Side-chain requirements of a minibinder directed at a Rap1a immunity protein domain

A partly apolar protein surface with charged and polar groups close by poses a twofold problem: a binder must cover the exposed hydrocarbon without stranding polar groups away from water. The site considered here, formed by helices and an adjoining loop of a Rap1a immunity protein domain-containing protein from Hyphomicrobiales, was of this kind. All structures and outcomes below were computed, and none was confirmed by experiment.

The target sequence was: MSIARGAPAAAEKRDWIFSGFELIEALEGRSGDEMSGEVGRIVSNARAIAYIAGVADAASGARWCGAGNVLPHELVDRVYTYLRTLASDRLKGSASSLVVEGLAEAFPCRAN

The starting design, a minibinder of 80 residues, was: SMTSKEVLKELVDLYRELKAKGFTQNEIKAKLVEKGKELKKKSTEEEFKMVLVEAQKKGLPPNEKYKIMIVVAMVLNAPN

Predicted structure:
């Protein structure tokens, strides 16, 4: 093997890291090719929703507030709407930080 | 061996029971995830994914539908 001019054959992937673009695509039913057609779109959307719920759980009480009073579809709708307002350079970043930003904007913690 | 309809019924019934008992939504989610892991072992992966389709068809209230969809997706993403 000569000098490794590129990454190893199993080059590091962004395992676990969605970009904002990828999260939008998943919400719209276009993430991955596990299954095609309607089932694939539904599974893609459900996985994106679960991703948002997981981020929301991790950030609850610190970065956003109102857990227990906000319905799951409200969380997802507010995050999706927020993502759709962002410029392309923002959407290249980590989806998790963007989700937290959207949740914090929609459901801020009080500054008491 | 469990069909998607049977899995959905088990999850919806458990959701409604826990809600009636006053568990918080976070507690309900955790308990539904554990139940979902058990049910996945009793079904095929393809049939378990079909639970999502059955939930859409059933016309469940949106809060129940989304809770079930979240739980099923979390179970599908779990390593075991």
């Amino acid at each position: 093997m000569s000098i490794a001019r590129g990454a190893p054959a199993a080059a590091e992937k962004r395992d676990w890291i969605f970009s904002g673009f990828e999260l939008i695509e998943a919400l719209e039913g276009r993430s991955g090719d596990e299954m095609s057609g309607e089932v694939g779109r539904i599974v893609s959307n459900a996985r994106a929703i679960a991703y948002i719920a997981g981020v929301a759980d991790a950030a609850s009480g610190a970065r956003w507030c109102g857990a227990g009073n906000v319905l799951p579809h409200e969380l997802v709708d507010r995050v999706y709407t927020y993502l759709r307002t962002l410029a392309s350079d923002r959407l290249k970043g980590s989806a998790s930080s963007l989700v937290v930003e959207g949740l914090a904007e929609a459901f801020p913690c009080r500054a008491n | 061996s469990m069909t998607s309809k049977e899995v959905l019924k088990e999850l919806v019934d458990l959701y409604r029971e826990l809600k009636a008992k006053g568990f918080t939504q976070n507690e309900i989610k955790a308990k539904l995830v554990e139940k979902g892991k058990e049910l996945k072992k009793k079904s095929t992966e393809e049939e378990f994914k079909m639970v999502l389709v059955e939930a859409q068809k059933k016309g469940l209230p949106p809060n129940e539908k989304y809770k079930i969809m979240i739980v099923v997706a979390m179970v599908l993403n779990a390593p075991n």

In the starting model, binder helix 3 placed L52 against target I42, V43 and A46, while helix 4 presented Y66, M69, I70 and A73. Binder K29 formed a salt bridge with target D57, and binder N77 a hydrogen bond with target R47. Each step made one or more replacements in the parent, meaning the best-ranked design at that point.

The first step, E46Y, changed a helix 3 glutamate that only grazed target M35. Relative to the parent, the predicted interaction was neither appreciably stronger nor weaker, and the replacement was not kept. The tyrosine lay against M35, and binder K67 gained contact with target P72, but these additions brought no evident benefit.

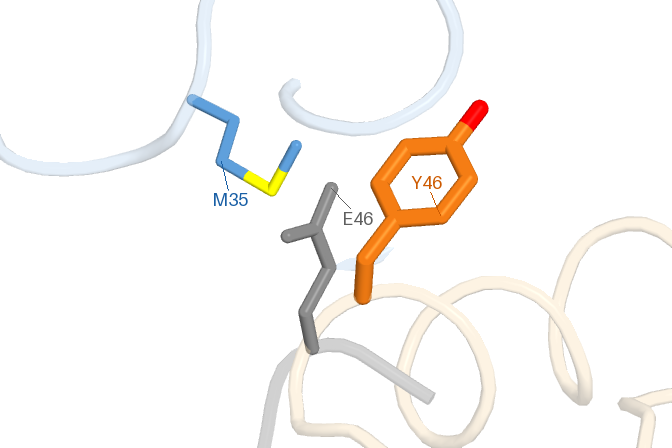
E46Y is shown with the old side chain in gray, the new one in orange and target M35 in blue. Dashes in these pictures mark polar contacts in a single prediction; a bond that most other predictions lack is treated as absent in the text.

L52F replaced the helix 3 leucine that rested on target I42, V43 and A46. Predicted affinity decreased, and the parent was retained. The variant could not be placed reliably on the target, so its contacts were uncertain; a rigid, larger ring may have fitted these aliphatic residues less well than leucine.

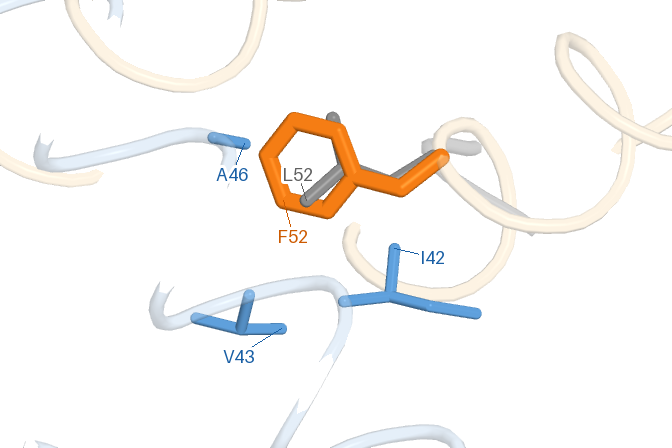
L52F is shown with target I42, V43 and A46.

L52K exchanged the same leucine, with the same apolar partners, for lysine. Under this replacement the modelled interface became much weaker, and leucine stayed. No dependable binding geometry emerged, plausibly because the patch offered nothing to compensate a charged amine for lost water.

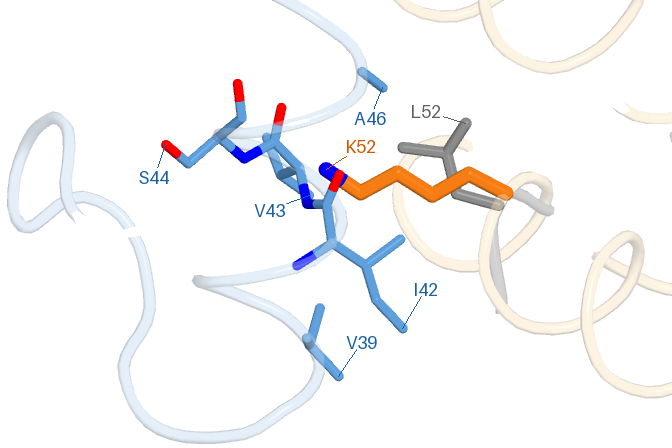
L52K is overlaid on the parent's pose beside target V39, I42, V43, S44 and A46.

Y66W enlarged the helix 4 tyrosine that contacted target I49, P72, H73 and V76. The mutant was expected to bind less avidly than the parent and was set aside. Its position on the target was uncertain. Tryptophan preserved aromatic character, so its greater bulk or the missing hydroxyl may have been responsible.

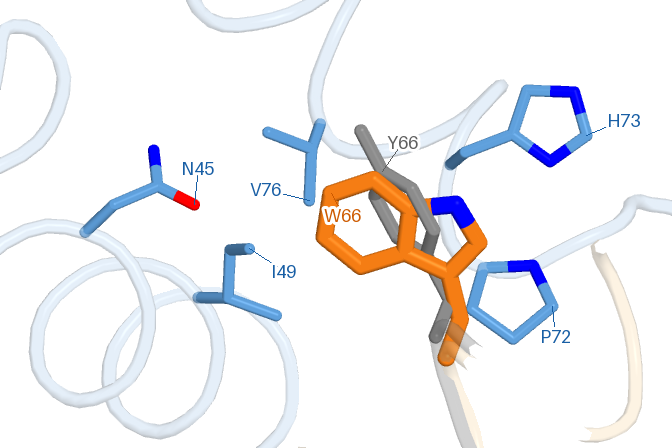
Y66W is shown with target N45, I49, P72, H73 and V76.

P62K replaced a proline early in helix 4 that made only slight contact with target H73. Carrying it, the binder formed a stronger predicted interaction, and this variant became the parent. The lysine settled against H73, suggesting that its long methylene chain reached a surface that the compact proline could not, although altered backbone flexibility may also have contributed.

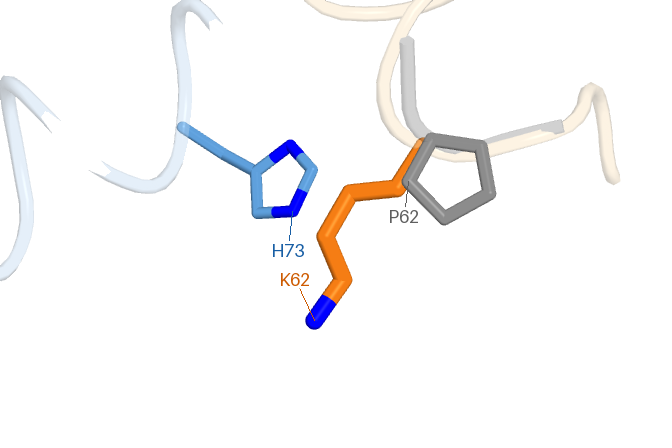
P62K is shown with target H73.

I70Y changed the helix 4 isoleucine seated on target I49, A50 and A53. It made the computed interaction much weaker and was rejected. The model gave no trustworthy arrangement of the complex. Small alanines let a neighbouring helix approach closely, which probably left too little room for tyrosine.

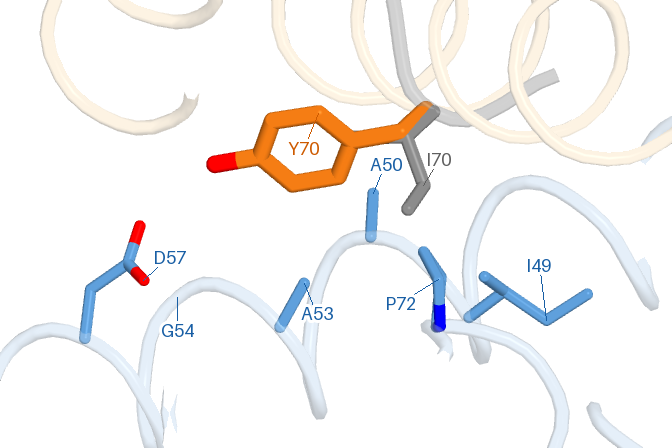
I70Y is shown with target I49, A50, A53, G54, D57 and P72.

M50S/L52H altered two helix 3 residues: M50 had touched target V39, and L52 in this parent touched target V43 and A46. Predicted affinity fell sharply, and neither replacement was kept. The binding mode was unresolved. Both changes put more polar groups against apolar target residues, a likely cost that could not be apportioned between them.

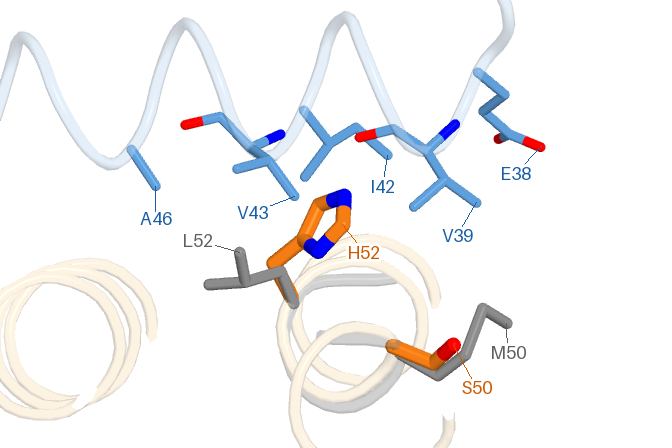
M50S/L52H is overlaid on the parent's pose beside target E38, V39, I42, V43 and A46.

A73V enlarged a helix 4 alanine lying against target A46 and R47. Under this replacement the modelled interface became stronger, and it was carried forward with P62K. Valine kept those partners and also reached target A50, so its added methyl groups appeared to fill space left open between the helices.

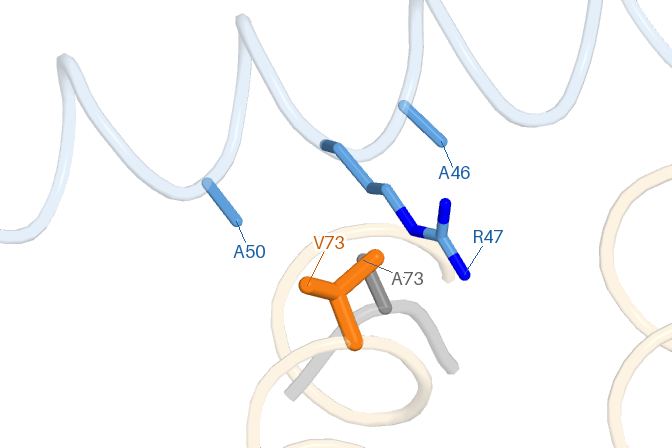
A73V is shown with target A46, R47 and A50.

L52K was then made in the new parent, where the leucine contacted target V43 and A46. The mutant was expected to bind far less avidly and was discarded. As before, it could not be positioned with confidence, suggesting that better packing elsewhere did not offset a charge at this apolar patch.

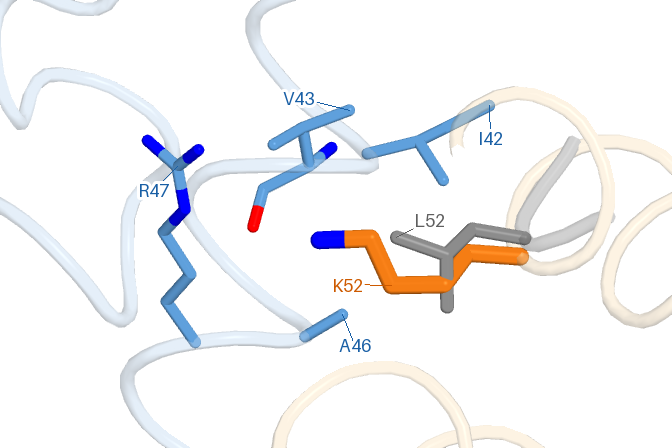
L52K is overlaid on the parent's pose beside target I42, V43, A46 and R47.

N63D changed a helix 4 asparagine that lightly brushed target L71, P72 and H73. With aspartate there, the binder formed a stronger predicted interaction, and the variant became the parent. The new side chain, similar in size but negatively charged, made only marginal contact with L71 and H73. These contacts did not explain the gain.

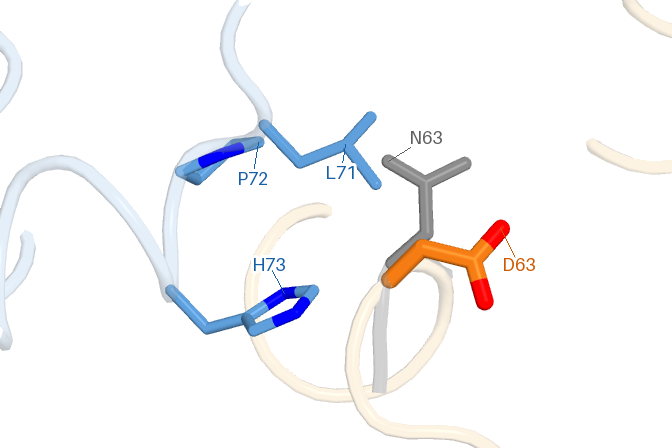
N63D is shown with target L71, P72 and H73.

Y66L removed the aromatic ring that spanned target I49, P72, H73 and V76. Relative to the parent, it made the predicted interaction much weaker, and tyrosine was retained. Leucine still met I49 and P72 but lost H73 and V76, while binder I70 lost its contact with target P72. Hydrophobicity alone seemed insufficient without the reach and flat shape of tyrosine.

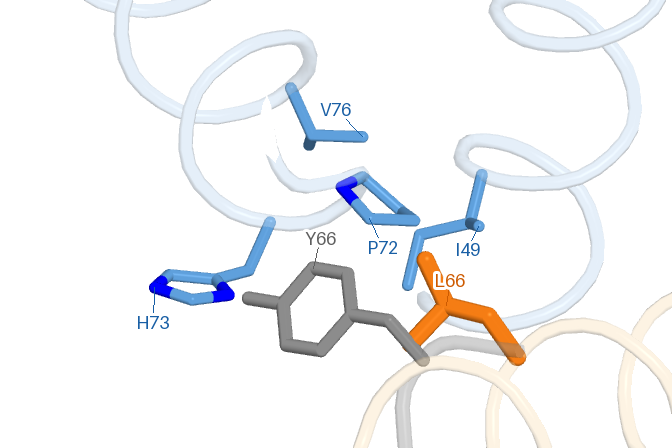
Y66L is shown with target I49, P72, H73 and V76.

L52A shortened the leucine that covered target V43 and A46. Computed affinity decreased greatly, leaving the parent unchanged. Alanine lost both partners and only skimmed target I42. Together with the phenylalanine and lysine variants, this implied a need for an apolar side chain of about leucine's size.

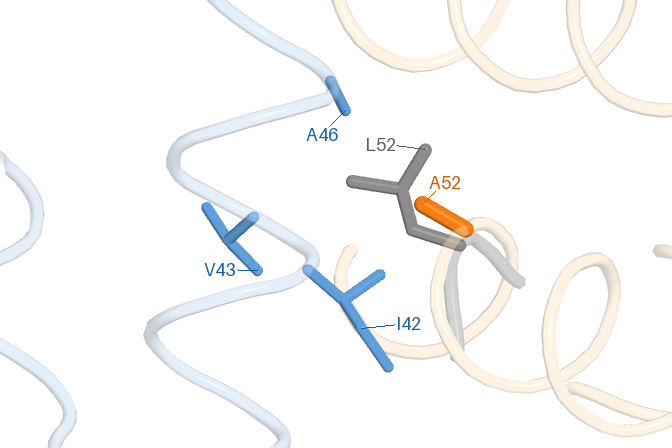
L52A is shown with target I42, V43 and A46.

I70F replaced the isoleucine, which in this parent contacted target I49, A53 and P72. The modelled interface became much weaker, and the replacement was dropped. Phenylalanine lay on target A50 and A53, having lost I49 and P72. Because rings with and without a hydroxyl both fared badly, size and shape were the likelier difficulty at this position.

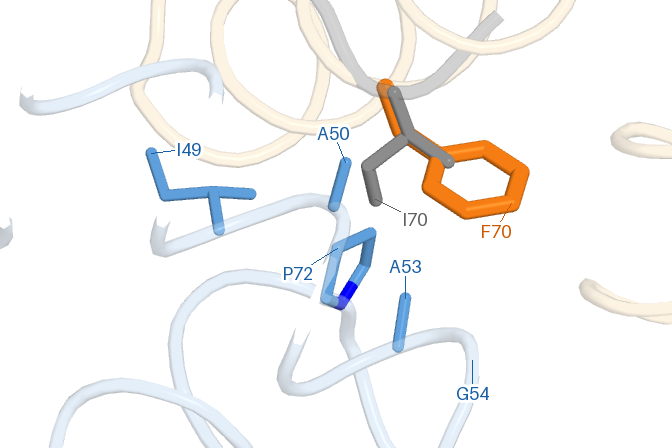
I70F is shown with target I49, A50, A53, G54 and P72.

V53A/M69V changed a helix 3 valine that touched target V39 and I42, and a helix 4 methionine that touched target A46. The double mutant was expected to bind less avidly than the parent and was not kept. Binder A53 scarcely reached I42, whereas V69 contacted target A46 and I49. Lost packing on helix 3 may have outweighed the added contact, or valine may have suited helix 4 poorly; neither replacement was tested alone.

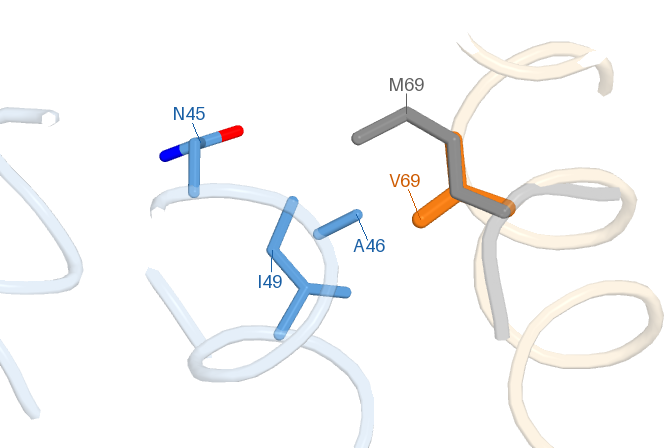
The M69V replacement is shown with target N45, A46 and I49.

A20K altered a helix 1 alanine with no persistent target contact. Carrying it, the binder formed a predicted interaction that roughly matched that of the parent, which was retained. The lysine also stayed clear of the target, as would be expected of a position outside the interface.

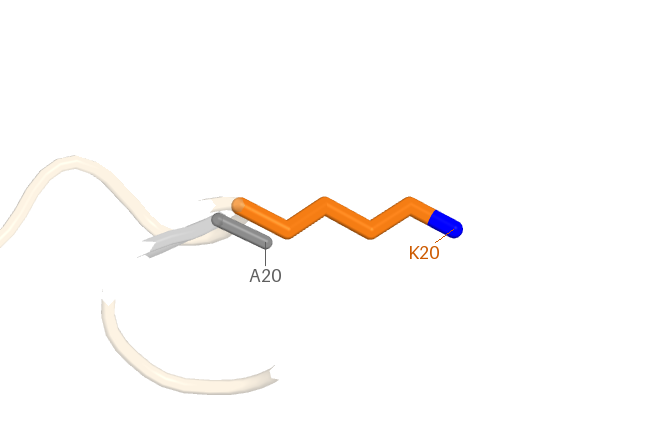
A20K is shown with no target residue close enough to be drawn.

K49L/M69F replaced a helix 3 lysine, which lacked a stable target contact in this parent, and the methionine resting on target A46. The pair made the predicted interaction stronger, and both were carried forward. L49 grazed target V43 and F69 lay across target A46 and I49, although binder I70 lost contact with target P72. Broader apolar coverage by the ring may have helped, as may removal of a positive charge that had been near target R47 in the starting model. The two contributions could not be separated.

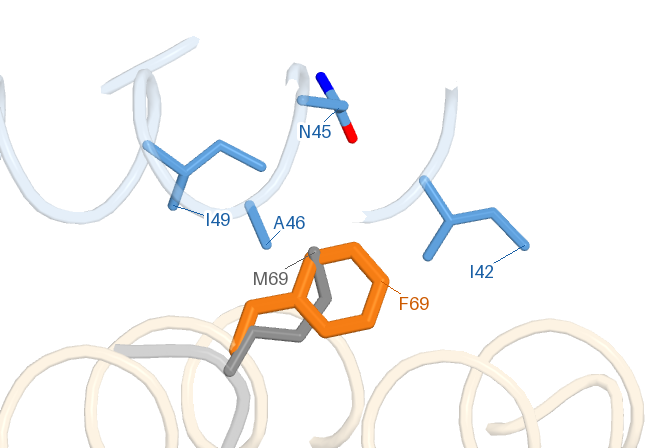
The M69F replacement is shown with target I42, N45, A46 and I49.

T3S changed a loop threonine near the binder's amino terminus that made no sustained contact with the target. Predicted affinity was about equal to the parent's, and threonine was kept. Serine likewise found no partner, so the missing methyl group presumably mattered little.

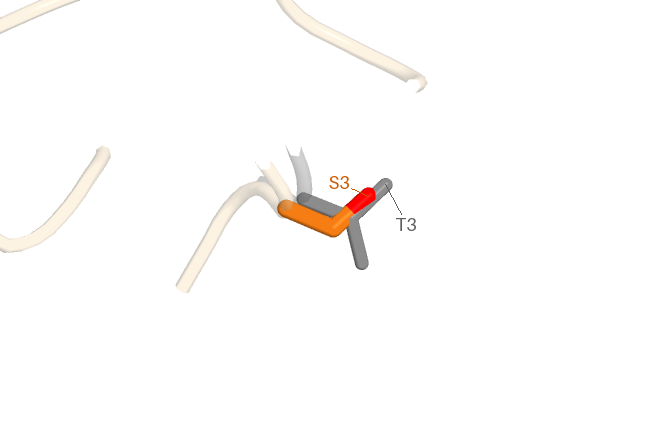
T3S is shown with no target residue near enough to appear.

Y66R put arginine in place of the tyrosine lying against target I49, P72, H73 and V76. Under this replacement the modelled interface became much weaker, and the parent stood. No reliable placement was obtained. Arginine had ample length, but its flexible, charged side chain was probably a poor substitute for the tyrosine ring on this largely apolar surface.

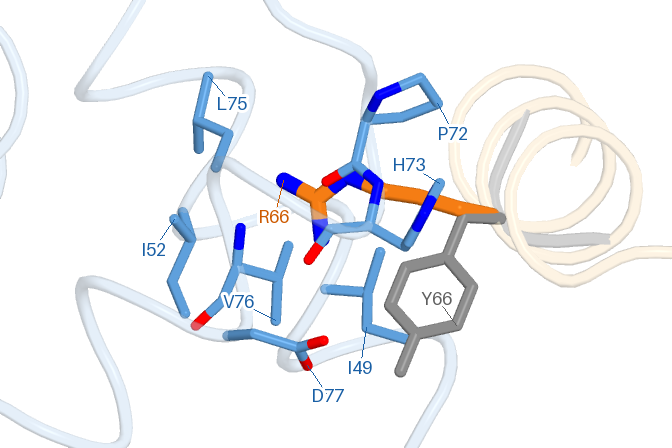
Y66R is overlaid on the parent's pose beside target I49, I52, P72, H73, L75, V76 and D77.

The best design of the series carried K49L/P62K/N63D/M69F/A73V. It ranked far above the starting design, and its interface was predicted with confidence.

Its sequence was: SMTSKEVLKELVDLYRELKAKGFTQNEIKAKLVEKGKELKKKSTEEEFLMVLVEAQKKGLPKDEKYKIFIVVVMVLNAPN

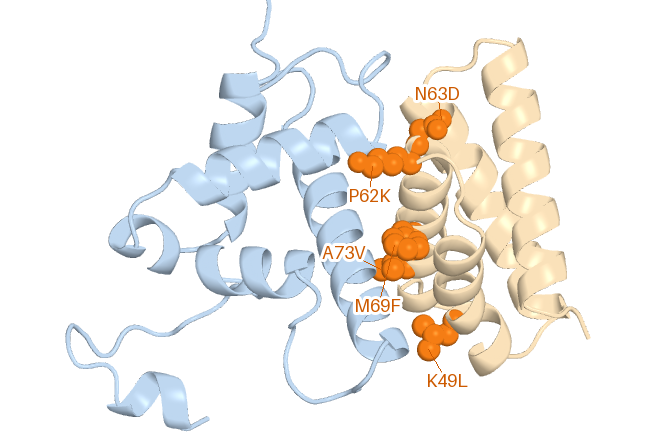
The final complex is shown with the target in pale blue, the binder in pale orange and the side chains that differ from the start as orange spheres.

Overall, the predictions favored closely fitted, mostly apolar side chains on binder helices 3 and 4. The most clearly demanding positions were leucine at 52, against target V43 and A46; tyrosine at 66, across target I49, P72, H73 and V76; and isoleucine at 70, against target I49 and A53. Beside them, valine was preferred to alanine at 73, where it reached target A50. Phenylalanine at 69 was favored together with leucine at 49, and binder V53 covered target V39 and I42.

Around this core, the predictions favored lysine at 62 and aspartate at 63, which in the final model lay against target H73 and P72, respectively. That model also retained the salt bridge from binder K29 to target D57 and placed binder T24, Q25, Q56 and K67 against target G68, L71, I42 and P72, in that order, although none of these binder positions was varied. The changes to avoid, by these predictions, were a positive charge at 52 or 66, a smaller side chain or a bulkier ring at either, and an aromatic ring at 70.